Engineer: The target is a Uma2 family endonuclease from bacteria: MATRPEEKRWTYSEFARLPDDGKRYEVIAGELYVSPSPLTRHQLVSQRLNRQLDEFVEQHDLGWVLGAPVDVLFAEGNYMVPDLIFVRRERVGIISDRGIEAAPDLIIEIASPSSARIDRGPKLQQYMRFGVPLYWVVDPDAGHVEVHELLGSQAEPLIEAETLTWTPVPSGPTLTIEVPPLFRGFE

The starting design is a minibinder of 64 residues: LSAFRKSVMGDEEKWKALTKALEEASGGDDRLEFKLLYAFFSSDTAEELAAKVKKLVKEFEAAQ

Here is the predicted structure of the unmutated complex.
């Protein structure tokens, strides 16, 4: 080889062999990232969001909400494990036994001290690159949700501290989520 | 989708080179880097991107 390979590209079979040790393994632009297990606070936020989203999409027959661990397999060297995803019903063909084979219609990452830079940096970059249309960074420490409309938009993200709206299918029904209750602690 | 964006987005080495160059141009400022990334997605040629990056960096520096 005239030069070493620039970075390890990671095949899916290599990724699938990573240890099952409670850590989250992701490959972002050919680089391996390892995250610790999420905090209980992070899990609580995820569960509150998942319940509201899932109830809504089931009520209106809109598609599927899936939570981690679910692999999103964008391309060789790009295997991510977002906290939550949504796939519209008509796009069921991207769902396979091994994970999600193309860009979901919504990706949600719940920020923690260990993940925040990745969520707003390399992950954001790859989600834009692979055509994820809608990306939420849920930030419990800041008390808000960053809404990134990634396709065809030059706009900065919307910051939603009070209410968050979501219309999964154009001209379809809209879900409204109260933001502060997502972050209520153990009481 | 322009041929410029398709070429960069479909090639891992070109994508990494782009994101590294935008990070360097931003001087490590996350908000500026984000604006530069959006400029890529609104550009149809390398020349158009370069012009937008130069303008955004100049405006950012003037605001300091």
């Amino acid at each position: 080889m005239a030069t070493r390979p620039e970075e390890k590209r990671w095949t899916y079979s290599e990724f699938a062999r990573l240890p099952d040790d409670g850590k989250r393994y992701e490959v972002i632009a050919g680089e391996l990232y390892v995250s610790p297990s999420p905090l209980t606070r992070h899990q609580l936020v995820s569960q509150r969001l998942n319940r509201q989203l899932d109830e809504f999409v089931e009520q209106h027959d809109l598609g599927w909400v899936l939570g981690a661990p679910v692999d999103v397999l964008f391309a060789e060297g790009n295997y991510m494990v977002p906290d939550l995803i949504f796939v519209r019903r008509e796009r069921v063909g991207i769902i396979s036994d091994r994970g999600i084979e193309a860009a979901p219609d919504l990706i949600i990452e719940i920020a923690s001290p260990s993940s925040a830079r990745i969520d707003r940096g390399p992950k954001l970059q790859q989600y834009m690159r692979f055509g994820v249309p809608l990306y939420w960074v849920v930030d419990p420490d800041a008390g808000h949700v960053e809404v990134h409309e990634l396709l065809g938009s030059q706009a900065e993200p919307l910051i939603e501290a009070e209410t968050l709206t979501w219309t999964p299918v154009p001209s379809g029904p809209t879900l409204t989520i109260e933001v502060p209750p997502l972050f209520r602690g153990f009481e | 989708l322009s041929a410029f964006r398709k070429s960069v987005m479909g090639d891992e080495e070109k994508w990494k080179a782009l994101t590294k160059a935008l990070e360097e141009a931003s001087g490590g400022d996350d908000r500026l880097e984000f604006k530069l990334l959006y400029a890529f997605f609104s550009s149809d040629t390398a020349e158009e991107l370069a012009a937008k990056v130069k303008k955004l960096v100049k405006e950012f520096e003037a605001a300091q």

How does it sit on the target?

Analyst: It is a helical binder for which the predictions find no reliable placement. Every structure and binding effect discussed here is computed, and none is measured in a laboratory.

Engineer: In which direction does the replacement R31D shift affinity?

Analyst: In neither; predicted affinity is about unchanged. This reverses a charge in the binder's third helix, but the placement is uncertain with either arginine or aspartate, so there are no contacts to compare. The starting design stays.

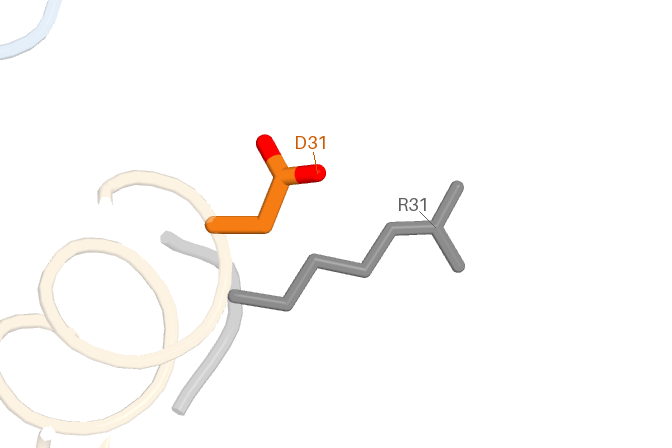
R31D, with the old side chain gray and the new one orange; target residues, blue in close-ups, are too distant to appear here. In every panel, a dashed line is a polar contact in that particular model; the text counts only contacts that most of the models share.

Engineer: Is W15E favourable or unfavourable for binding?

Analyst: Unfavourable, by prediction. A large aromatic side chain in the binder's second helix becomes a smaller, charged one. That may remove useful nonpolar surface, though neither version docks clearly enough to tell. Binder Trp15 is kept.

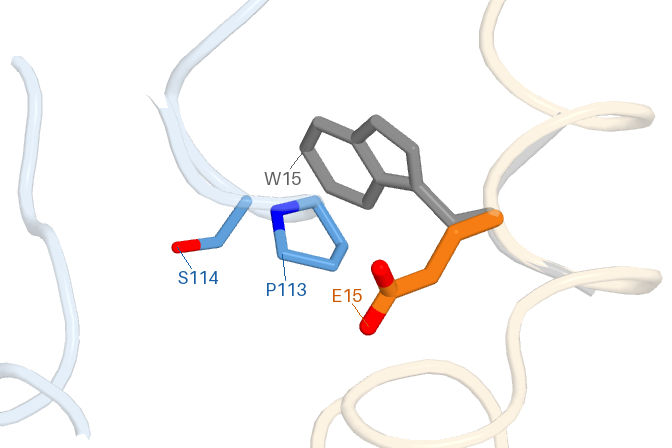
W15E, shown with target Pro113 and Ser114.

Engineer: If the E33M mutant were built, would it beat the starting design?

Analyst: Most likely, yes. With Glu33 in its third helix, the binder has no settled position; with Met33 it has one, and the methionine rests against target Gln125. A flexible, uncharged side chain is probably easier to bury against that target helix than a carboxylate, which prefers water. This becomes the best design so far.

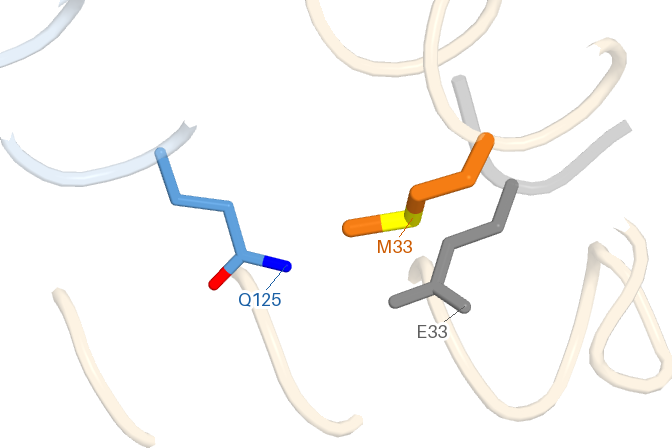
E33M, shown with target Gln125.

Engineer: Does D11Y+D30Q strengthen binding?

Analyst: No, predicted binding gets much weaker. Beforehand, Asp11 in a binder loop grazes target Arg129, and Asp30 in the third helix grazes target Arg120. The mutant has no dependable placement. Removing two negative charges may reduce attraction to this arginine-rich surface, but the blame cannot be divided, and neither replacement is kept.

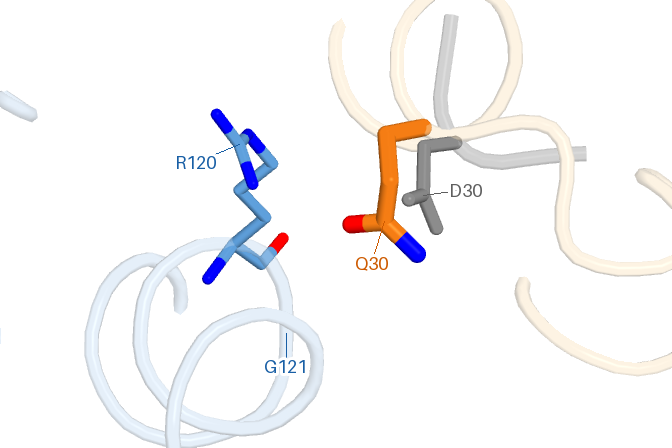
D30Q, shown with target Arg120 and Gly121.

Engineer: With R31D now added on top of E33M, how does the binder compare with the best design so far?

Analyst: It is predicted to bind comparably. Binder Arg31 only brushes target Glu156, and Asp31 has no lasting partner. The binder shifts: its Glu12 trades a salt bridge with target Arg129 for one with target Arg9, leaving target Ala29 while lying against Arg129. Binder Arg5 gains a hydrogen bond to the backbone of target Gly152, and binder Met9 loses its backbone bond to Arg129. These exchanges may simply cancel. R31D is not adopted here.

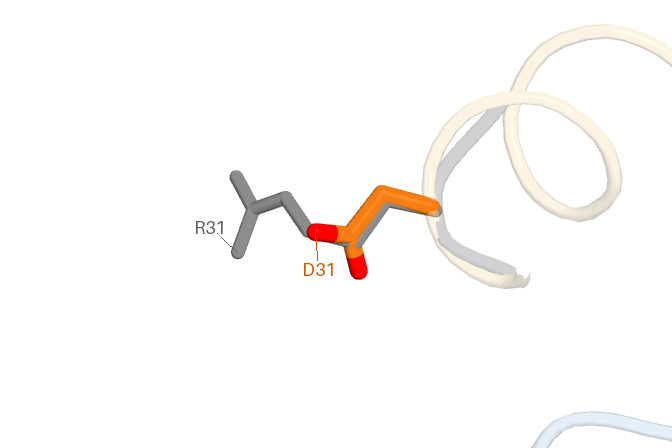
R31D, with no target residue near enough to be drawn.

Engineer: Which way does M9D+Y38Q move affinity?

Analyst: Sharply downward, in the prediction. Met9, in the binder's first helix, leans on target Arg129 and hydrogen-bonds to it through the backbone. Binder Tyr38, in the third helix, lies against target Met128, Leu150, Gln154 and Ala155, and bonds to the backbones of Glu149 and Gln154. The mutant no longer docks convincingly. Smaller polar side chains probably cannot supply that packing, although either replacement could be responsible. Both are dropped.

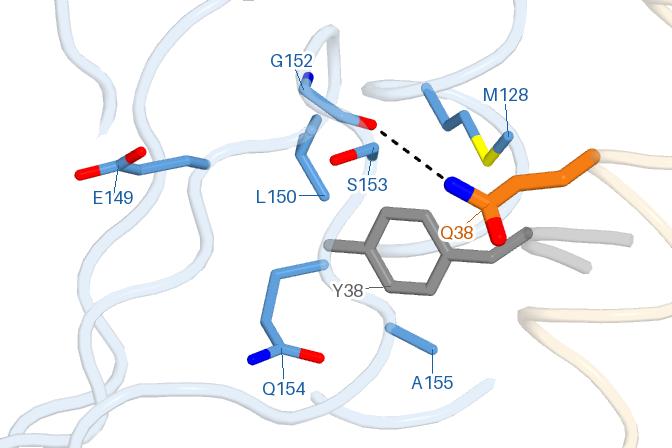
Y38Q, shown with target Met128, Glu149, Leu150, Gln154 and Ala155.

Engineer: Does E23H+M33N count as favourable or unfavourable?

Analyst: Unfavourable for computed binding. Both binder positions meet target Gln125: Glu23, in the second helix, through a hydrogen bond, and Met33 through packing. With histidine and asparagine there, the placement becomes uncertain. Histidine may not reproduce the bond, and asparagine is shorter and more polar than methionine, but their effects are not separated. The E33M design stands.

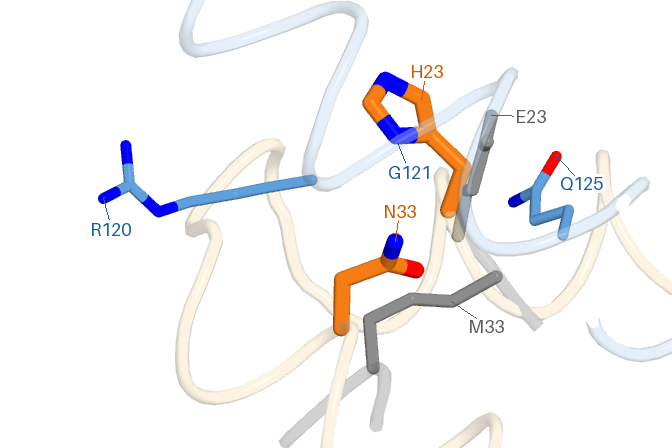
E23H+M33N, shown with target Arg120, Gly121 and Gln125.

Engineer: Would an F41M mutant outdo the best design so far?

Analyst: Most likely, and by a wide predicted margin. Phe41, in the binder's third helix, contacts target Met128, whereas Met41 reaches both Met128 and Leu150. A flexible chain seems to fit this nonpolar patch better than a rigid ring. The gain comes even though binder Tyr38 loses its contact with Met128 and its bond to the backbone of target Glu149. F41M is carried forward.

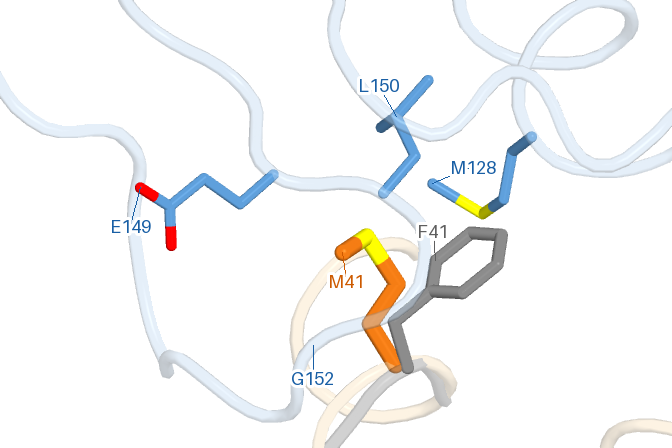
F41M, shown with target Met128, Glu149, Leu150 and Gly152.

Engineer: Does K16R+R31D make binding stronger?

Analyst: Yes, it is predicted to. Lys16, in the binder's second helix, skims target Glu7, while Arg16 sits near target Arg9, a like charge that would ordinarily repel it. Binder position 31 has no consistent contact before or after, though neighbouring Asp30 now meets target Arg117. These contacts do not explain the gain well. R31D alone is neutral in earlier designs, but neither replacement is isolated in this one, so both go forward as a pair.

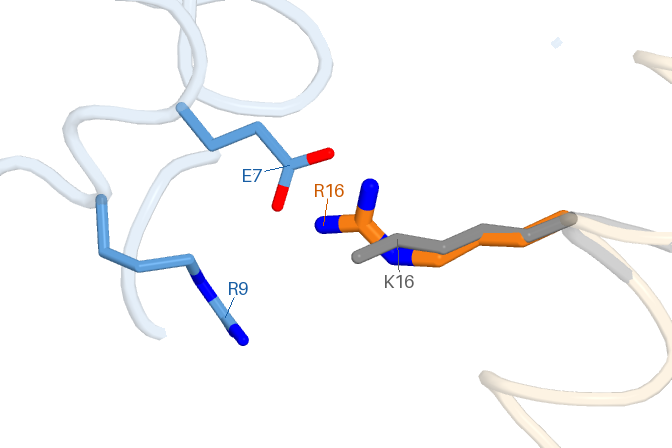
K16R, shown with target Glu7 and Arg9.

Engineer: After L1W+W15Y, how does the binder compare?

Analyst: It is expected to bind far worse than the best design so far. At the binder's tip, Trp1 keeps leucine's contact with target Leu151 and adds a hydrogen bond to its backbone. Binder Trp15 spans target Gln125, Met128 and Arg129, whereas Tyr15 rests only on Arg129 and bonds to the Gln125 backbone. Binder Met9 and Leu37 gain contacts with target Met128 and Leu124, respectively. Losing the broad indole ring may outweigh all these additions, though L1W could also contribute. Neither is kept.

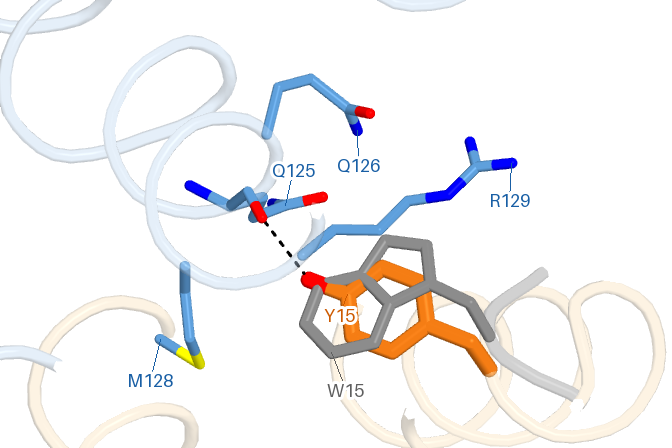
W15Y, shown with target Gln125, Gln126, Met128 and Arg129.

Engineer: In which direction does S42Y take affinity?

Analyst: Steeply downward, as modelled. Ser42, in the binder's third helix, lightly touches the target loop at Ser153, Gln154 and Ala155, and tyrosine presses against all three. Binder Arg16 and Glu23 gain salt bridges with target Glu7 and Arg4, and binder Leu37 reaches target Met128. Added contacts do not account for a loss; perhaps the ring is too bulky beside the loop. The mutant is set aside.

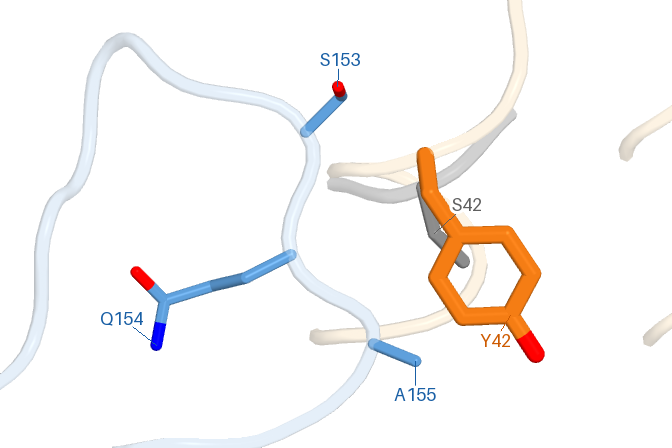
S42Y, shown with target Ser153, Gln154 and Ala155.

Engineer: Is R5V+W15Q favourable or unfavourable?

Analyst: Strongly unfavourable, according to the predictions. Arg5, in the binder's first helix, hydrogen-bonds to the backbones of target Leu150 and Gly152, which a valine side chain cannot do. Glutamine lacks the flat face that binder Trp15 lays across the target helix, and the mutant has no clear placement. This fits the other losses on replacing Trp15, without isolating it. Both replacements are discarded.

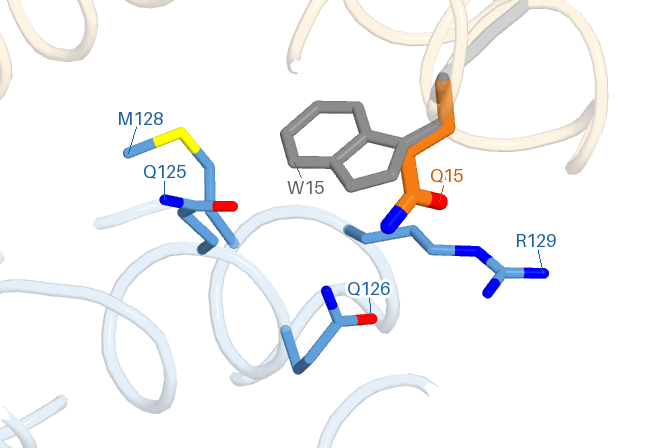
W15Q, shown with target Gln125, Gln126, Met128 and Arg129.

Engineer: If M41Y were built, would it beat the best design so far?

Analyst: Probably not; it is predicted to fall far short. Binder Met41 nestles against target Met128 and Leu150, while the tyrosine mutant finds no reliable position. Both aromatic residues fare much worse than methionine here, suggesting a site that needs a slim, adaptable side chain. Met41 stays.

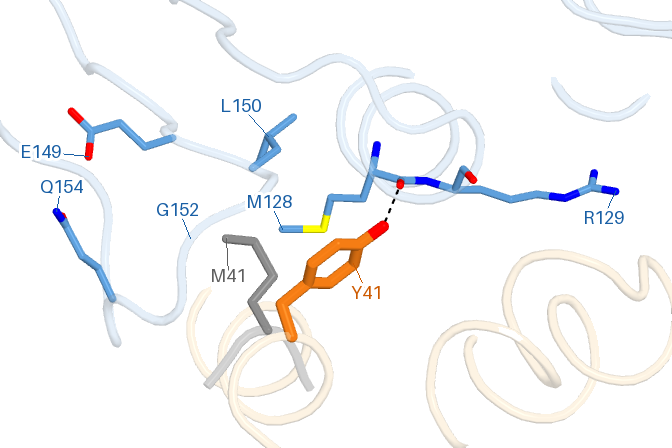
M41Y, shown with target residues including Met128, Arg129 and Leu150.

Engineer: Does S42N strengthen binding?

Analyst: No, computed binding weakens. Where binder Ser42 just skirts the target loop, Asn42 contacts Ser153 and hydrogen-bonds to the Gln154 backbone. Binder Tyr38 also gains contact with target Gln154, but binder Phe34 loses target Arg120. The local gain may come at the expense of fit further along the helix. The best design so far is unchanged.

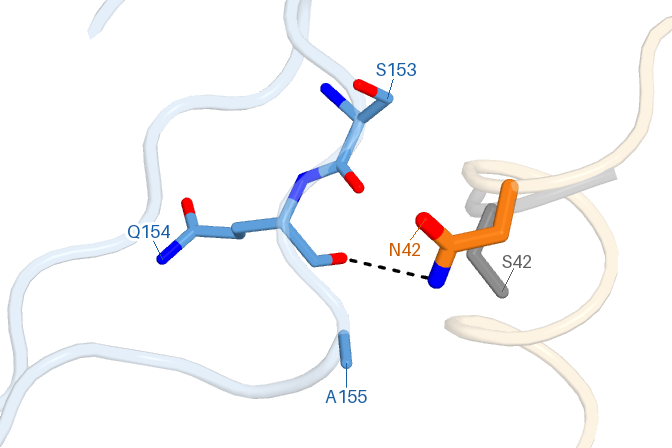
S42N, shown with target Ser153, Gln154 and Ala155.

Engineer: How does F34I+S42N compare with that design?

Analyst: It is predicted to bind better. Phe34, in the binder's third helix, touches target Arg120, Leu124, His148 and Pro157; Ile34 keeps all but His148. Binder Asn42 makes the same contacts as in the single mutant. Binder Met9 and Trp15 gain hydrogen bonds to target Arg129 and Gln126, and binder Thr19 meets target Gln125. In exchange, binder Arg5 loses its bond to target Gly152, and binder Asp30 and Tyr38 lose packing against target Arg117 and His148.

Since S42N alone does worse, F34I makes the difference, perhaps because a compact side chain lets the helices settle more comfortably. Whether it would help without Asn42 is unknown. Both are kept.

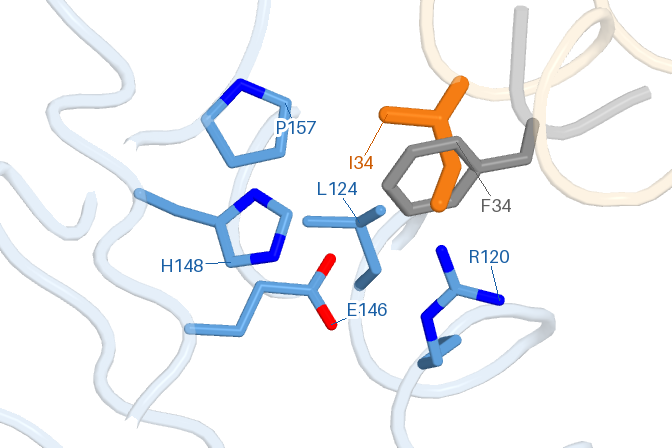
F34I, shown with target Arg120, Leu124, Glu146, His148 and Pro157.

Engineer: Which way does M9L+Y38I shift affinity?

Analyst: Downward; a large drop is predicted. Binder Leu9 preserves methionine's contacts with target Arg129. Binder Tyr38 hydrogen-bonds to target His148 and lies along the loop from Gln154 to Pro157, whereas Ile38 has no hydroxyl and touches target Met128, Ser153 and Ala155. Binder Glu12 switches its salt bridge from target Arg9 to Arg129 and binder Lys35 reaches Ala155, but binder Trp15 and Thr19 lose target Met128 and Gln125. The missing tyrosine is a plausible cause, though not an isolated one. Neither replacement is kept.

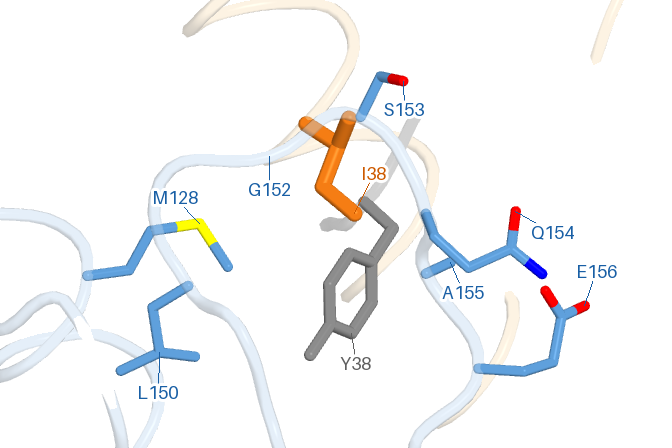
Y38I, shown with target residues including Met128, Ser153, Gln154 and Ala155.

Engineer: Which design is best overall?

Analyst: The one carrying K16R+R31D+E33M+F34I+F41M+S42N, which has a confidently modelled interface and is predicted to bind far better than the start: LSAFRKSVMGDEEKWRALTKALEEASGGDDDLMIKLLYAFMNSDTAEELAAKVKKLVKEFEAAQ

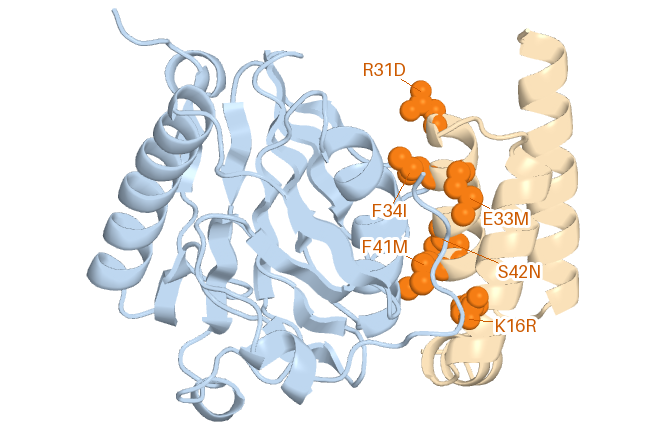
The final complex, with the target pale blue, the binder pale orange and side chains that differ from the start as orange spheres.

Engineer: What does this target want from a binder?

Analyst: The predictions favor two aromatic side chains: binder Trp15 across target Gln125, Met128 and Arg129, and binder Tyr38 along the target loop from Gln154 to Pro157, bonded to His148. Nearby they favor nonpolar side chains without rings: binder Met41 against target Met128, and binder Ile34, paired with Asn42, against target Arg120, Leu124 and Pro157. Methionine is also preferred to glutamate at binder position 33, although it is not among the final contacts.

Around this core, binder Glu12, Asp30 and Asp31 form modelled salt bridges with target Arg9, Arg117 and Arg120, respectively. Binder Lys35 pairs with target Glu156, and binder Glu23 and the Met9 backbone hydrogen-bond to target Gln125 and Arg129.

The predictions disfavor rings at binder position 41, tyrosine at 42, and Asn42 while Phe34 remains. They also argue against replacing Trp15 or Tyr38, or removing the acids at 11 and 30 together, though most of that evidence comes from paired replacements.